The target is the rap guanine nucleotide exchange factor 4-like protein from Aculeata, possibly a single domain of it.

Target sequence: SLKPVIYLKEDIIYKASIEDDCMYFIASGTVVLITFSGKEIYHLHDGDHFGEAGLIYSNKRREESVIALEVCELLRLHRRDFKRLFTANSEFYNILEHIARERSKKIKTLEEQNFEIIKQ

Starting binder sequence: MSVRERLREVLRRSREGRRELARELLAEAGGDFERAVRAVEEALEGQGVDPIEILWFVAILRVESERAR

Folding the sequences together gives this model.
């Protein structure tokens, strides 16, 4: 296809625990990122991005699921294109790794909070 | 207007303007995706532009490059 990827309302863009090697940019629409246990992490909109860990870490499973809340037009960037075009020491790698790390921390905090509530 | 100035202007504007500029830059690169990407990276190196905005633009260039085939 020569066009952006289209998802419909309630489509699952990807699920937690699968291996994936793409980053996505939202050209239009709204998605929700959800932890494995079902807790909402973010609502992301036009101009936002997600899935960046797939560009930085090989063979790492998704920590979150992403679901379209309406019709979405997304732009997909594969790791192979990213690595071919940019060196590992580029500021792109550093910025994406930082974002991926911060998002992973939030996911883990949300999962830990849920666990702590259950123990009480 | 230089590639740098054009990119700086478009990154402050709408997404539609980004698509139009991507088409122009790809055409200037003779339809060569990697050449267009290198021109963008070189134009914005050291200019304080958020790298995520650059990667967004690279994704648009990829789509337009695939469309031109």
């Amino acid at each position: 296809s020569l066009k952006p990827v289209i998802y419909l309302k309630e489509d699952i863009i990807y699920k937690a625990s699968i291996e994936d090697d793409c980053m996505y940019f939202i050209a239009s629409g709204t998605v929700v990122l959800i932890t494995f246990s079902g807790k909402e992490i973010y609502h992301l909109h036009d101009g936002d991005h997600f899935g960046e860990a797939g560009l930085i870490y090989s063979n790492k499973r998704r920590e979150e699921s992403v679901i379209a809340l309406e019709v979405c037009e997304l732009l997909r960037l594969h790791r192979r294109d990213f690595k071919r075009l940019f060196t590992a020491n580029s500021e792109f790698y550093n910025i994406l790794e930082h974002i991926a790390r911060e998002r992973s921390k939030k996911i883990k905090t949300l999962e830990e909070q849920n666990f702590e509530i259950i123990k009480q | 207007m230089s590639v740098r100035e054009r990119l700086r202007e478009v990154l402050r504007r709408s997404r539609e303007g980004r698509r139009e500029l991507a088409r122009e830059l790809l055409a200037e690169a003779g339809g060569d995706f990697e050449r267009a990407v290198r021109a963008v990276e070189e134009a914005l190196e050291g200019q304080g532009v958020d790298p995520i905005e650059i990667l967004w633009f690279v994704a648009i260039l990829r789509v337009e490059s695939e469309r031109a085939r």

Every structure and outcome here is a computed prediction, and none comes from measurement.

## Design 1: Glu41

Q: Binder Glu41, on helix 3, lies against the target's Phe86. Is the target predicted to be bound less tightly after mutating Glu41 to Ile?

A: No, more tightly. Ile41 keeps the Phe86 contact, and a hydrocarbon side chain probably suits that aromatic ring better than a carboxylate does. This design becomes the baseline.

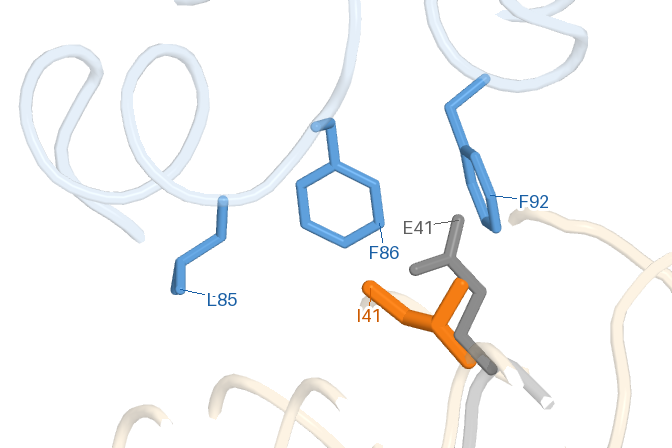
Glu41 to Ile beside Leu85, Phe86 and Phe92, with the old side chain gray, the new one orange and target residues blue. Dashes in these pictures mark polar contacts in a single prediction; some don't hold up in repeat predictions, and the text doesn't count them.

## Design 2: Trp56

Q: On binder helix 4, Trp56 covers the target's Phe25, Ile26, Ala27, Gly47 and Leu75. Would the Trp56 to Tyr variant be expected to bind less well than the baseline?

A: No, comparable binding is expected. Tyrosine reaches only Phe25 and Leu75, suggesting that an aromatic ring across these hydrophobic side chains does most of the work. The baseline keeps Trp56.

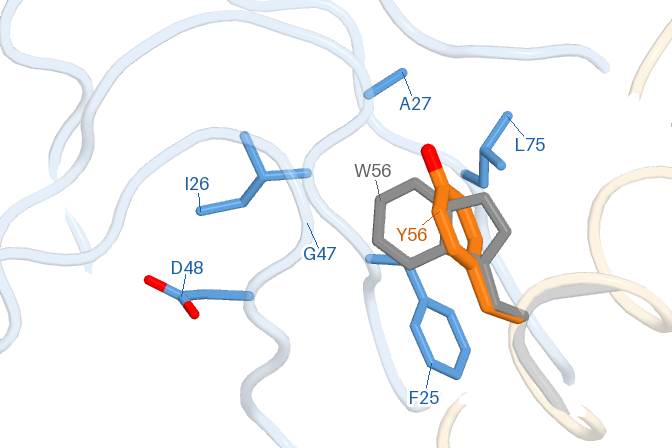
Trp56 to Tyr with target Phe25, Ile26, Ala27, Gly47 and Leu75.

## Design 3: Trp56

Q: Take the same tryptophan, spread over the target's strands around Phe25. Is Trp56 to Ala predicted to be neutral for binding?

A: No, it is strongly detrimental, and the complex can no longer be modelled reliably. A methyl group presumably leaves bare the surface that either tryptophan or tyrosine can cover. Trp56 stays.

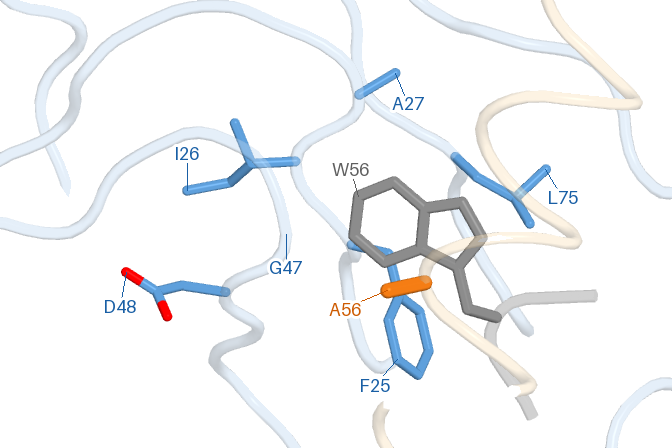
Trp56 to Ala with target Phe25, Ile26, Ala27, Gly47 and Leu75.

## Design 4: Val58

Q: Binder Val58, on helix 4, only grazes the target's Leu77 and Phe86. Is the target expected to be bound less tightly after Val58 to Ala?

A: No, much more tightly. Ala58 settles against Phe86, and helix 3 gains contacts too: binder Phe33 with target Asp81, Val37 with Phe86, and Arg38 with Leu85. Removing valine's branches may let both helices seat more closely. This is the new baseline.

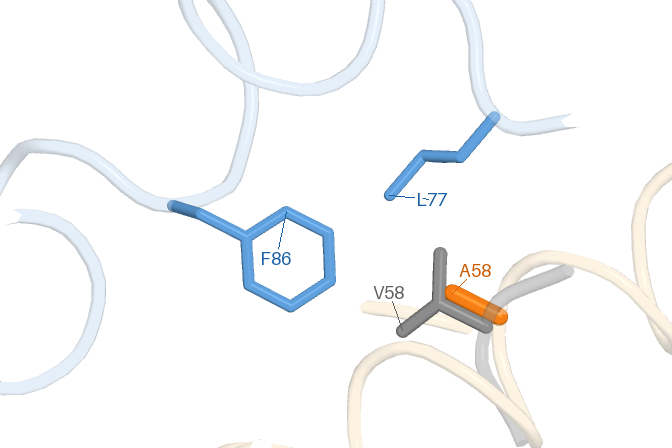
Val58 to Ala with target Leu77 and Phe86.

## Design 5: Glu45

Q: Glu45, in a binder loop, hydrogen-bonds to the target's Asn89. Would weaker binding be predicted for the Glu45 to Lys variant?

A: No, similar binding is predicted. Lys45 finds no lasting partner on the target, so the hydrogen bond appears dispensable, perhaps because water can replace it. The baseline is unchanged.

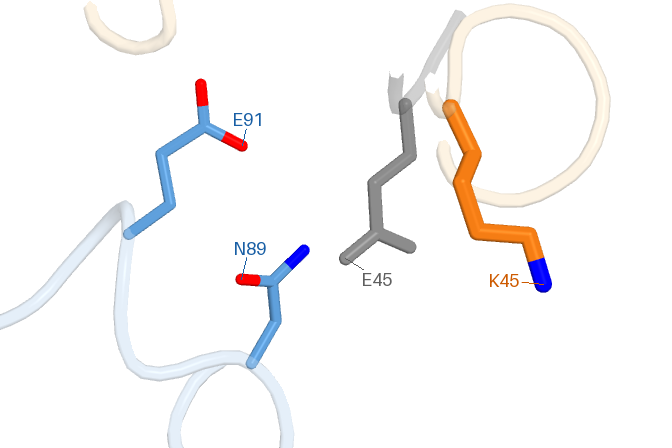
Glu45 to Lys with target Asn89 and Glu91.

## Design 6: Glu66

Q: Late in binder helix 4, Glu66 rests against the target's Leu2. Is Glu66 to Thr a neutral change for predicted binding?

A: No, it is detrimental. Thr66 loses Leu2 and merely brushes Ser1. Threonine probably lacks the reach, and its branched side chain is also less suited to a helix. Glu66 is retained.

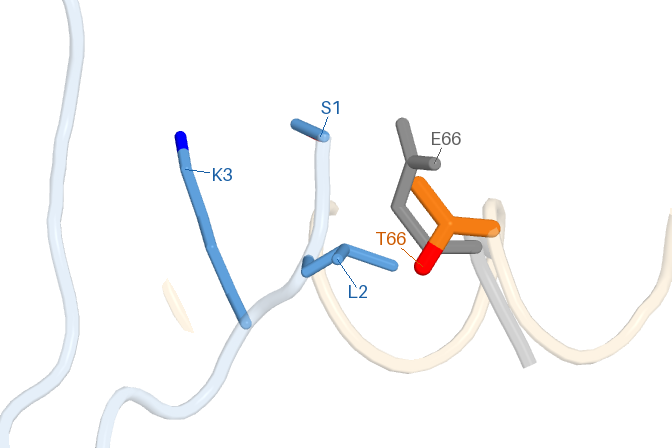
Glu66 to Thr with target Ser1, Leu2 and Lys3.

## Design 7: Phe33, Arg38, Trp56 and Ala59

Q: Binder Phe33 touches target Asp81 and Leu85, Arg38 touches Leu85, and both Trp56 and Ala59 meet the patch around Phe25 and Leu75. Is the target predicted to be bound less tightly after combining Phe33 to Leu, Arg38 to Lys, Trp56 to Leu and Ala59 to Glu?

A: Yes, far less tightly, with no dependable placement of the binder. Losing aromatic rings and putting a charge against a hydrophobic patch could each hurt, but their effects cannot be separated here. None of these mutations is kept.

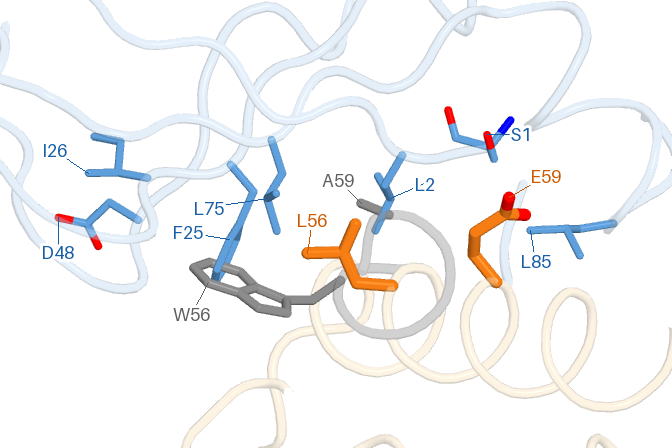
Trp56 to Leu and Ala59 to Glu with target residues including Phe25, Ile26 and Leu75.

## Design 8: Arg15

Q: In the baseline, binder loop residue Arg15 lies against target Ala27 and hydrogen-bonds to its backbone. Would the Arg15 to Phe variant be expected to bind less well?

A: Yes, weaker binding is expected. Phe15 touches Ala27 and adds Leu75, but its ring cannot make the hydrogen bond. That polar interaction seems worth more than the extra hydrophobic contact, and Arg15 stays.

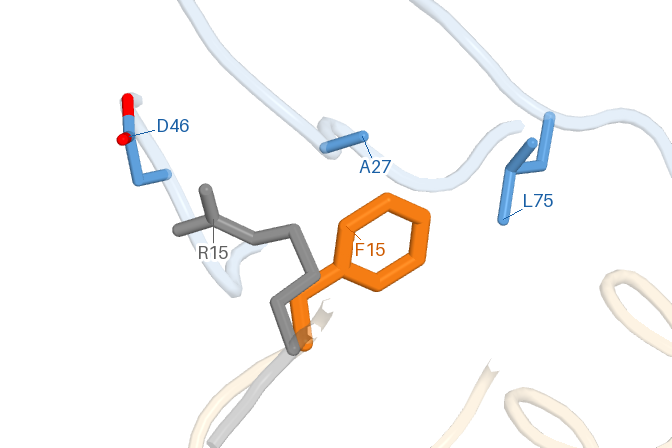
Arg15 to Phe with target Ala27, Asp46 and Leu75.

## Design 9: Phe33

Q: Phe33, on binder helix 3, sits against the target's Asp81 and Leu85. Is Phe33 to Tyr expected to be neutral for binding?

A: No, it is highly detrimental. Tyr33 holds on to Leu85 but loses Asp81. The site may be too snug for an added hydroxyl, although the contacts alone hardly explain so large an effect. The baseline stands.

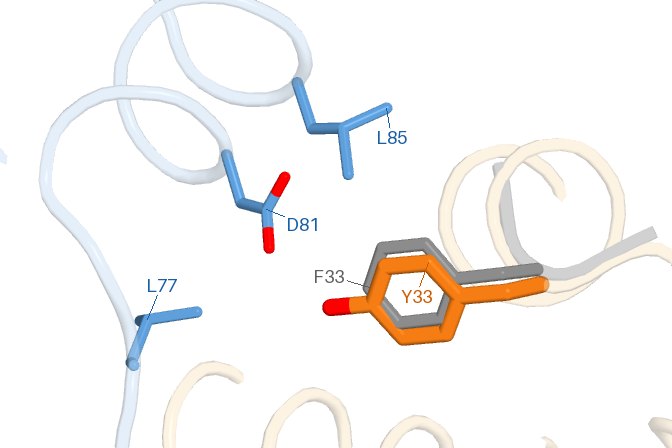
Phe33 to Tyr with target Leu77, Asp81 and Leu85.

## Design 10: Phe33

Q: Consider that phenylalanine again, with its ring against target Asp81 and Leu85. Is the target predicted to be bound less tightly after Phe33 to Val?

A: Yes, much less tightly. Val33 makes no sustained target contact, and other pairings disappear: binder Arg38 with target Leu85, Glu45 with Asn89, and Leu55 with Leu77. Since tyrosine also fares poorly, phenylalanine's particular size and nonpolar ring seem to help seat the binder. Phe33 remains.

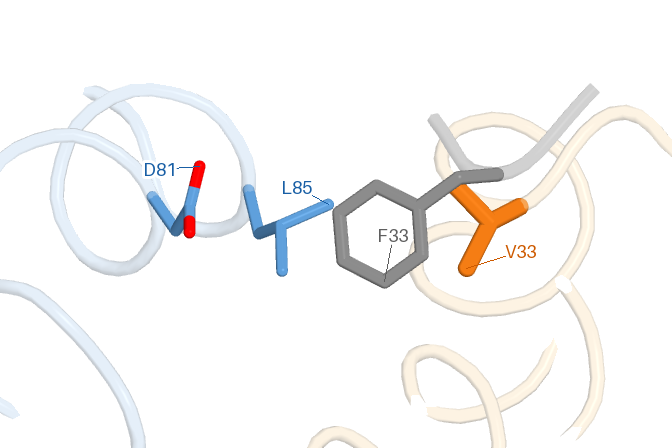
Phe33 to Val with target Asp81 and Leu85.

## Design 11: Gly31, Trp56, Ala58 and Val63

Q: Binder Gly31 has no regular target partner, Trp56 covers the Phe25 patch, Ala58 meets Phe86, and Val63 meets Pro4. Would poorer binding be expected with Gly31 to Asp, Trp56 to His, Ala58 to Val and Val63 to Ala together?

A: Yes, poorer binding is expected. Asp31 stays unengaged, His56 retains only Phe25, Val58 just skims Leu77 and Phe86, and Ala63 skims Leu75. Binder Phe33 also loses target Asp81, Val37 loses Phe86, and Glu45 loses Asn89. Restoring Val58 plausibly undoes the closer seating seen in design 4, though the other mutations may contribute. The set is dropped.

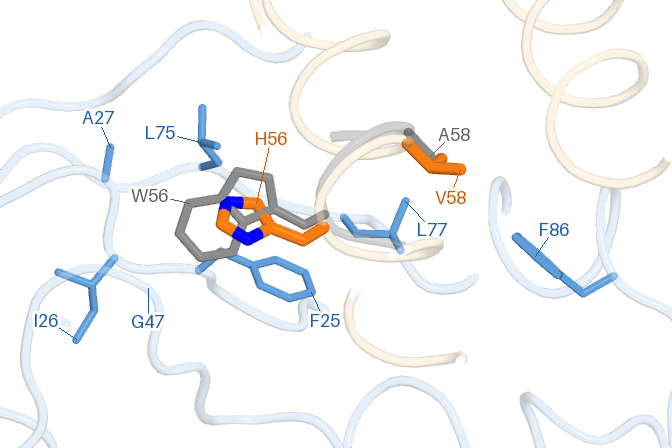
Trp56 to His and Ala58 to Val with target residues including Phe25, Leu75, Leu77 and Phe86.

## Design 12: Arg19

Q: Arg19, on binder helix 2, forms a salt bridge with the target's Glu73. Is Arg19 to Val neutral as far as predicted binding goes?

A: Yes, about neutral. Val19 has no stable contact with the target, so the bridge apparently adds little, as is common for charge pairs exposed to water. The baseline keeps Arg19.

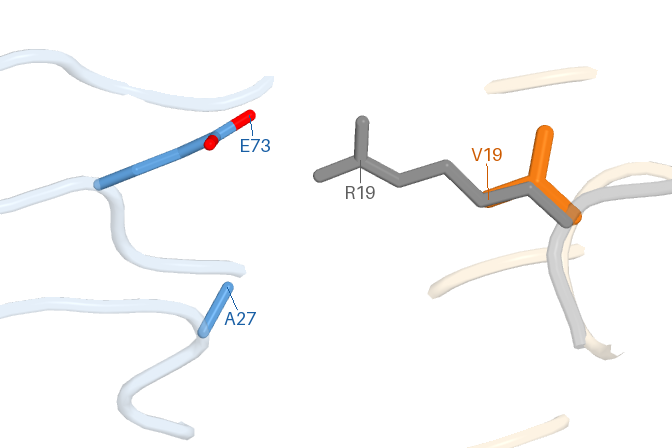
Arg19 to Val with target Ala27 and Glu73.

## Design 13: Leu21, Glu34, Glu45 and Val63

Q: Binder Leu21 makes no lasting target contact, while Glu34 leans on Arg84 and Leu85 and forms a salt bridge with that arginine. Glu45 hydrogen-bonds to Asn89, and Val63 touches Pro4. Is the target expected to be bound less tightly after Leu21 to Val, Glu34 to Asp, Glu45 to Arg and Val63 to Ala?

A: No, more tightly. Asp34 preserves glutamate's interactions, Val21 and Arg45 have no consistent target partners, and Ala63 lightly brushes Leu75. These contacts do not explain the gain, and no single mutation can be credited. All four enter the baseline.

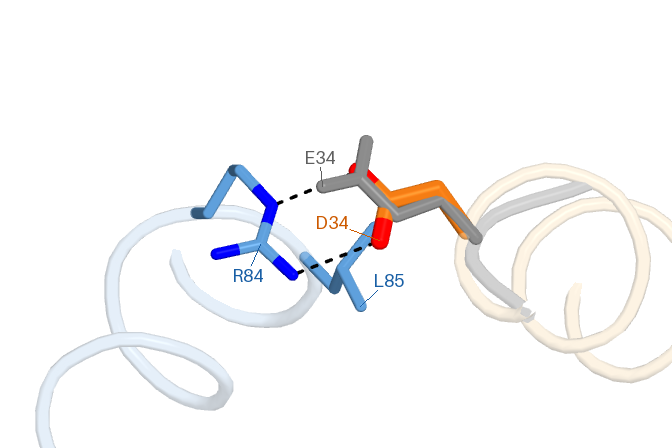
Glu34 to Asp with target Arg84 and Leu85.

## Design 14: Ile54

Q: Ile54, on binder helix 4, presses against the target's Phe92. Would the Ile54 to Gln variant be predicted to bind less well than the baseline?

A: Yes, far weaker binding is predicted, and the binder's position becomes uncertain. A polar amide is probably a poor substitute for hydrocarbon against this aromatic ring. Ile54 is kept.

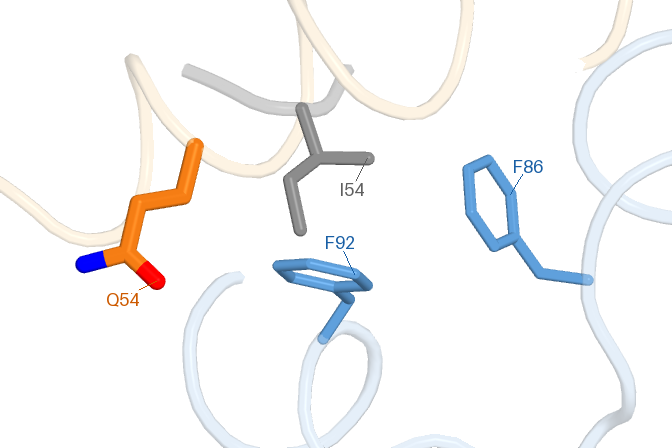
Ile54 to Gln with target Phe86 and Phe92.

## Design 15: Asp34, Pro51, Ile52 and Ile54

Q: Binder Asp34 meets target Arg84 and Leu85. On helix 4, Pro51 touches Glu91, Phe92 and Ile95; Ile52 touches His49, Ile95 and Ile99; and Ile54 touches Phe92. Is the combination of Asp34 to Glu, Pro51 to Val, Ile52 to Ala and Ile54 to Val predicted to be neutral for binding?

A: No, it is severely detrimental, and no trustworthy model of the complex emerges. Glu34 was present in earlier baselines, so suspicion falls on helix 4, where the mutations trim or reshape a hydrophobic cluster. Individual blame cannot be assigned, and the baseline stands.

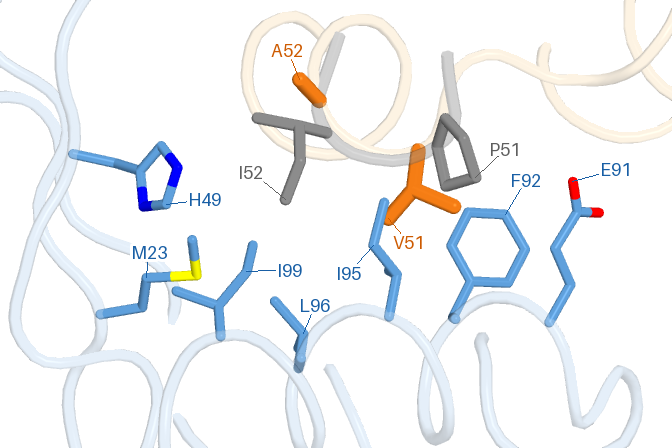
Pro51 to Val and Ile52 to Ala, laid onto the earlier design's pose, with target residues including His49, Phe92, Ile95 and Ile99.

## Design 16: Arg69

Q: Arg69, at the binder's C-terminus, makes no persistent contact with the target. Is the target predicted to be bound less tightly after Arg69 to Gln?

A: No, about equally tightly. Gln69 is similarly unengaged, which likely explains why removing the charge matters little. The baseline keeps Arg69.

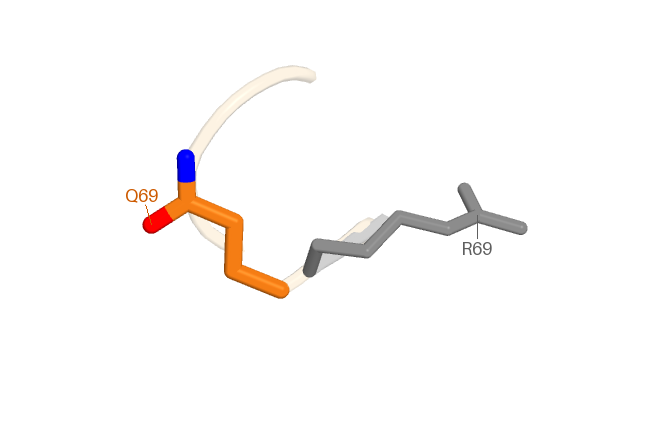
Arg69 to Gln, with no target residue near enough to be drawn.

## What the predictions favor

The best overall is design 13, which has a confidently modelled interface and is predicted to bind far better than the starting binder. It carries Glu41 to Ile, Val58 to Ala, Leu21 to Val, Glu34 to Asp, Glu45 to Arg and Val63 to Ala.

Final binder sequence: MSVRERLREVLRRSREGRREVARELLAEAGGDFDRAVRAVIEALRGQGVDPIEILWFAAILRAESERAR

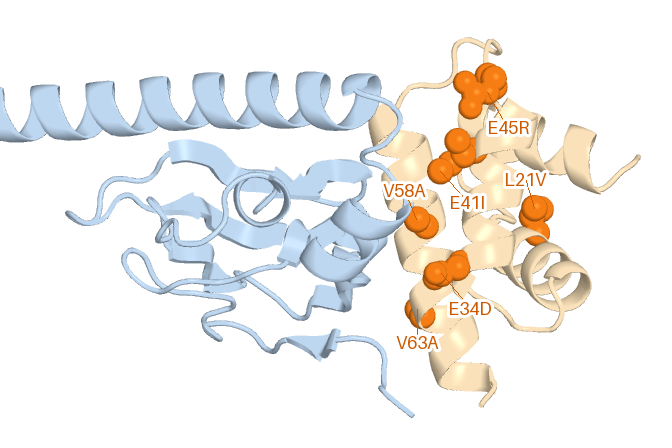
The final complex, with the target pale blue, the binder pale orange and side chains that differ from the start as orange spheres.

The predictions favor a closely fitted hydrophobic face on binder helices 3 and 4. Position 56 needs a large aromatic, tryptophan or tyrosine, over target Phe25 and Leu75. Position 33 favors phenylalanine against target Asp81 and Leu85. Beside target Phe86, isoleucine suits position 41 and a small alanine suits position 58, while position 54 favors hydrophobic isoleucine against Phe92. Binder Pro51, Ile52, Leu55 and Ala59 complete this face, though none is tested alone.

Around it, the models favor Arg15 for its hydrogen bond to the target backbone, made to Gly47 in the final design, and a long side chain such as Glu66 to reach target Leu2. Binder positions 19, 45 and 69 appear tolerant.

The changes to avoid, by these predictions, are stripping the ring from position 56, enlarging or shrinking Phe33, crowding position 58, and placing a polar side chain at position 54.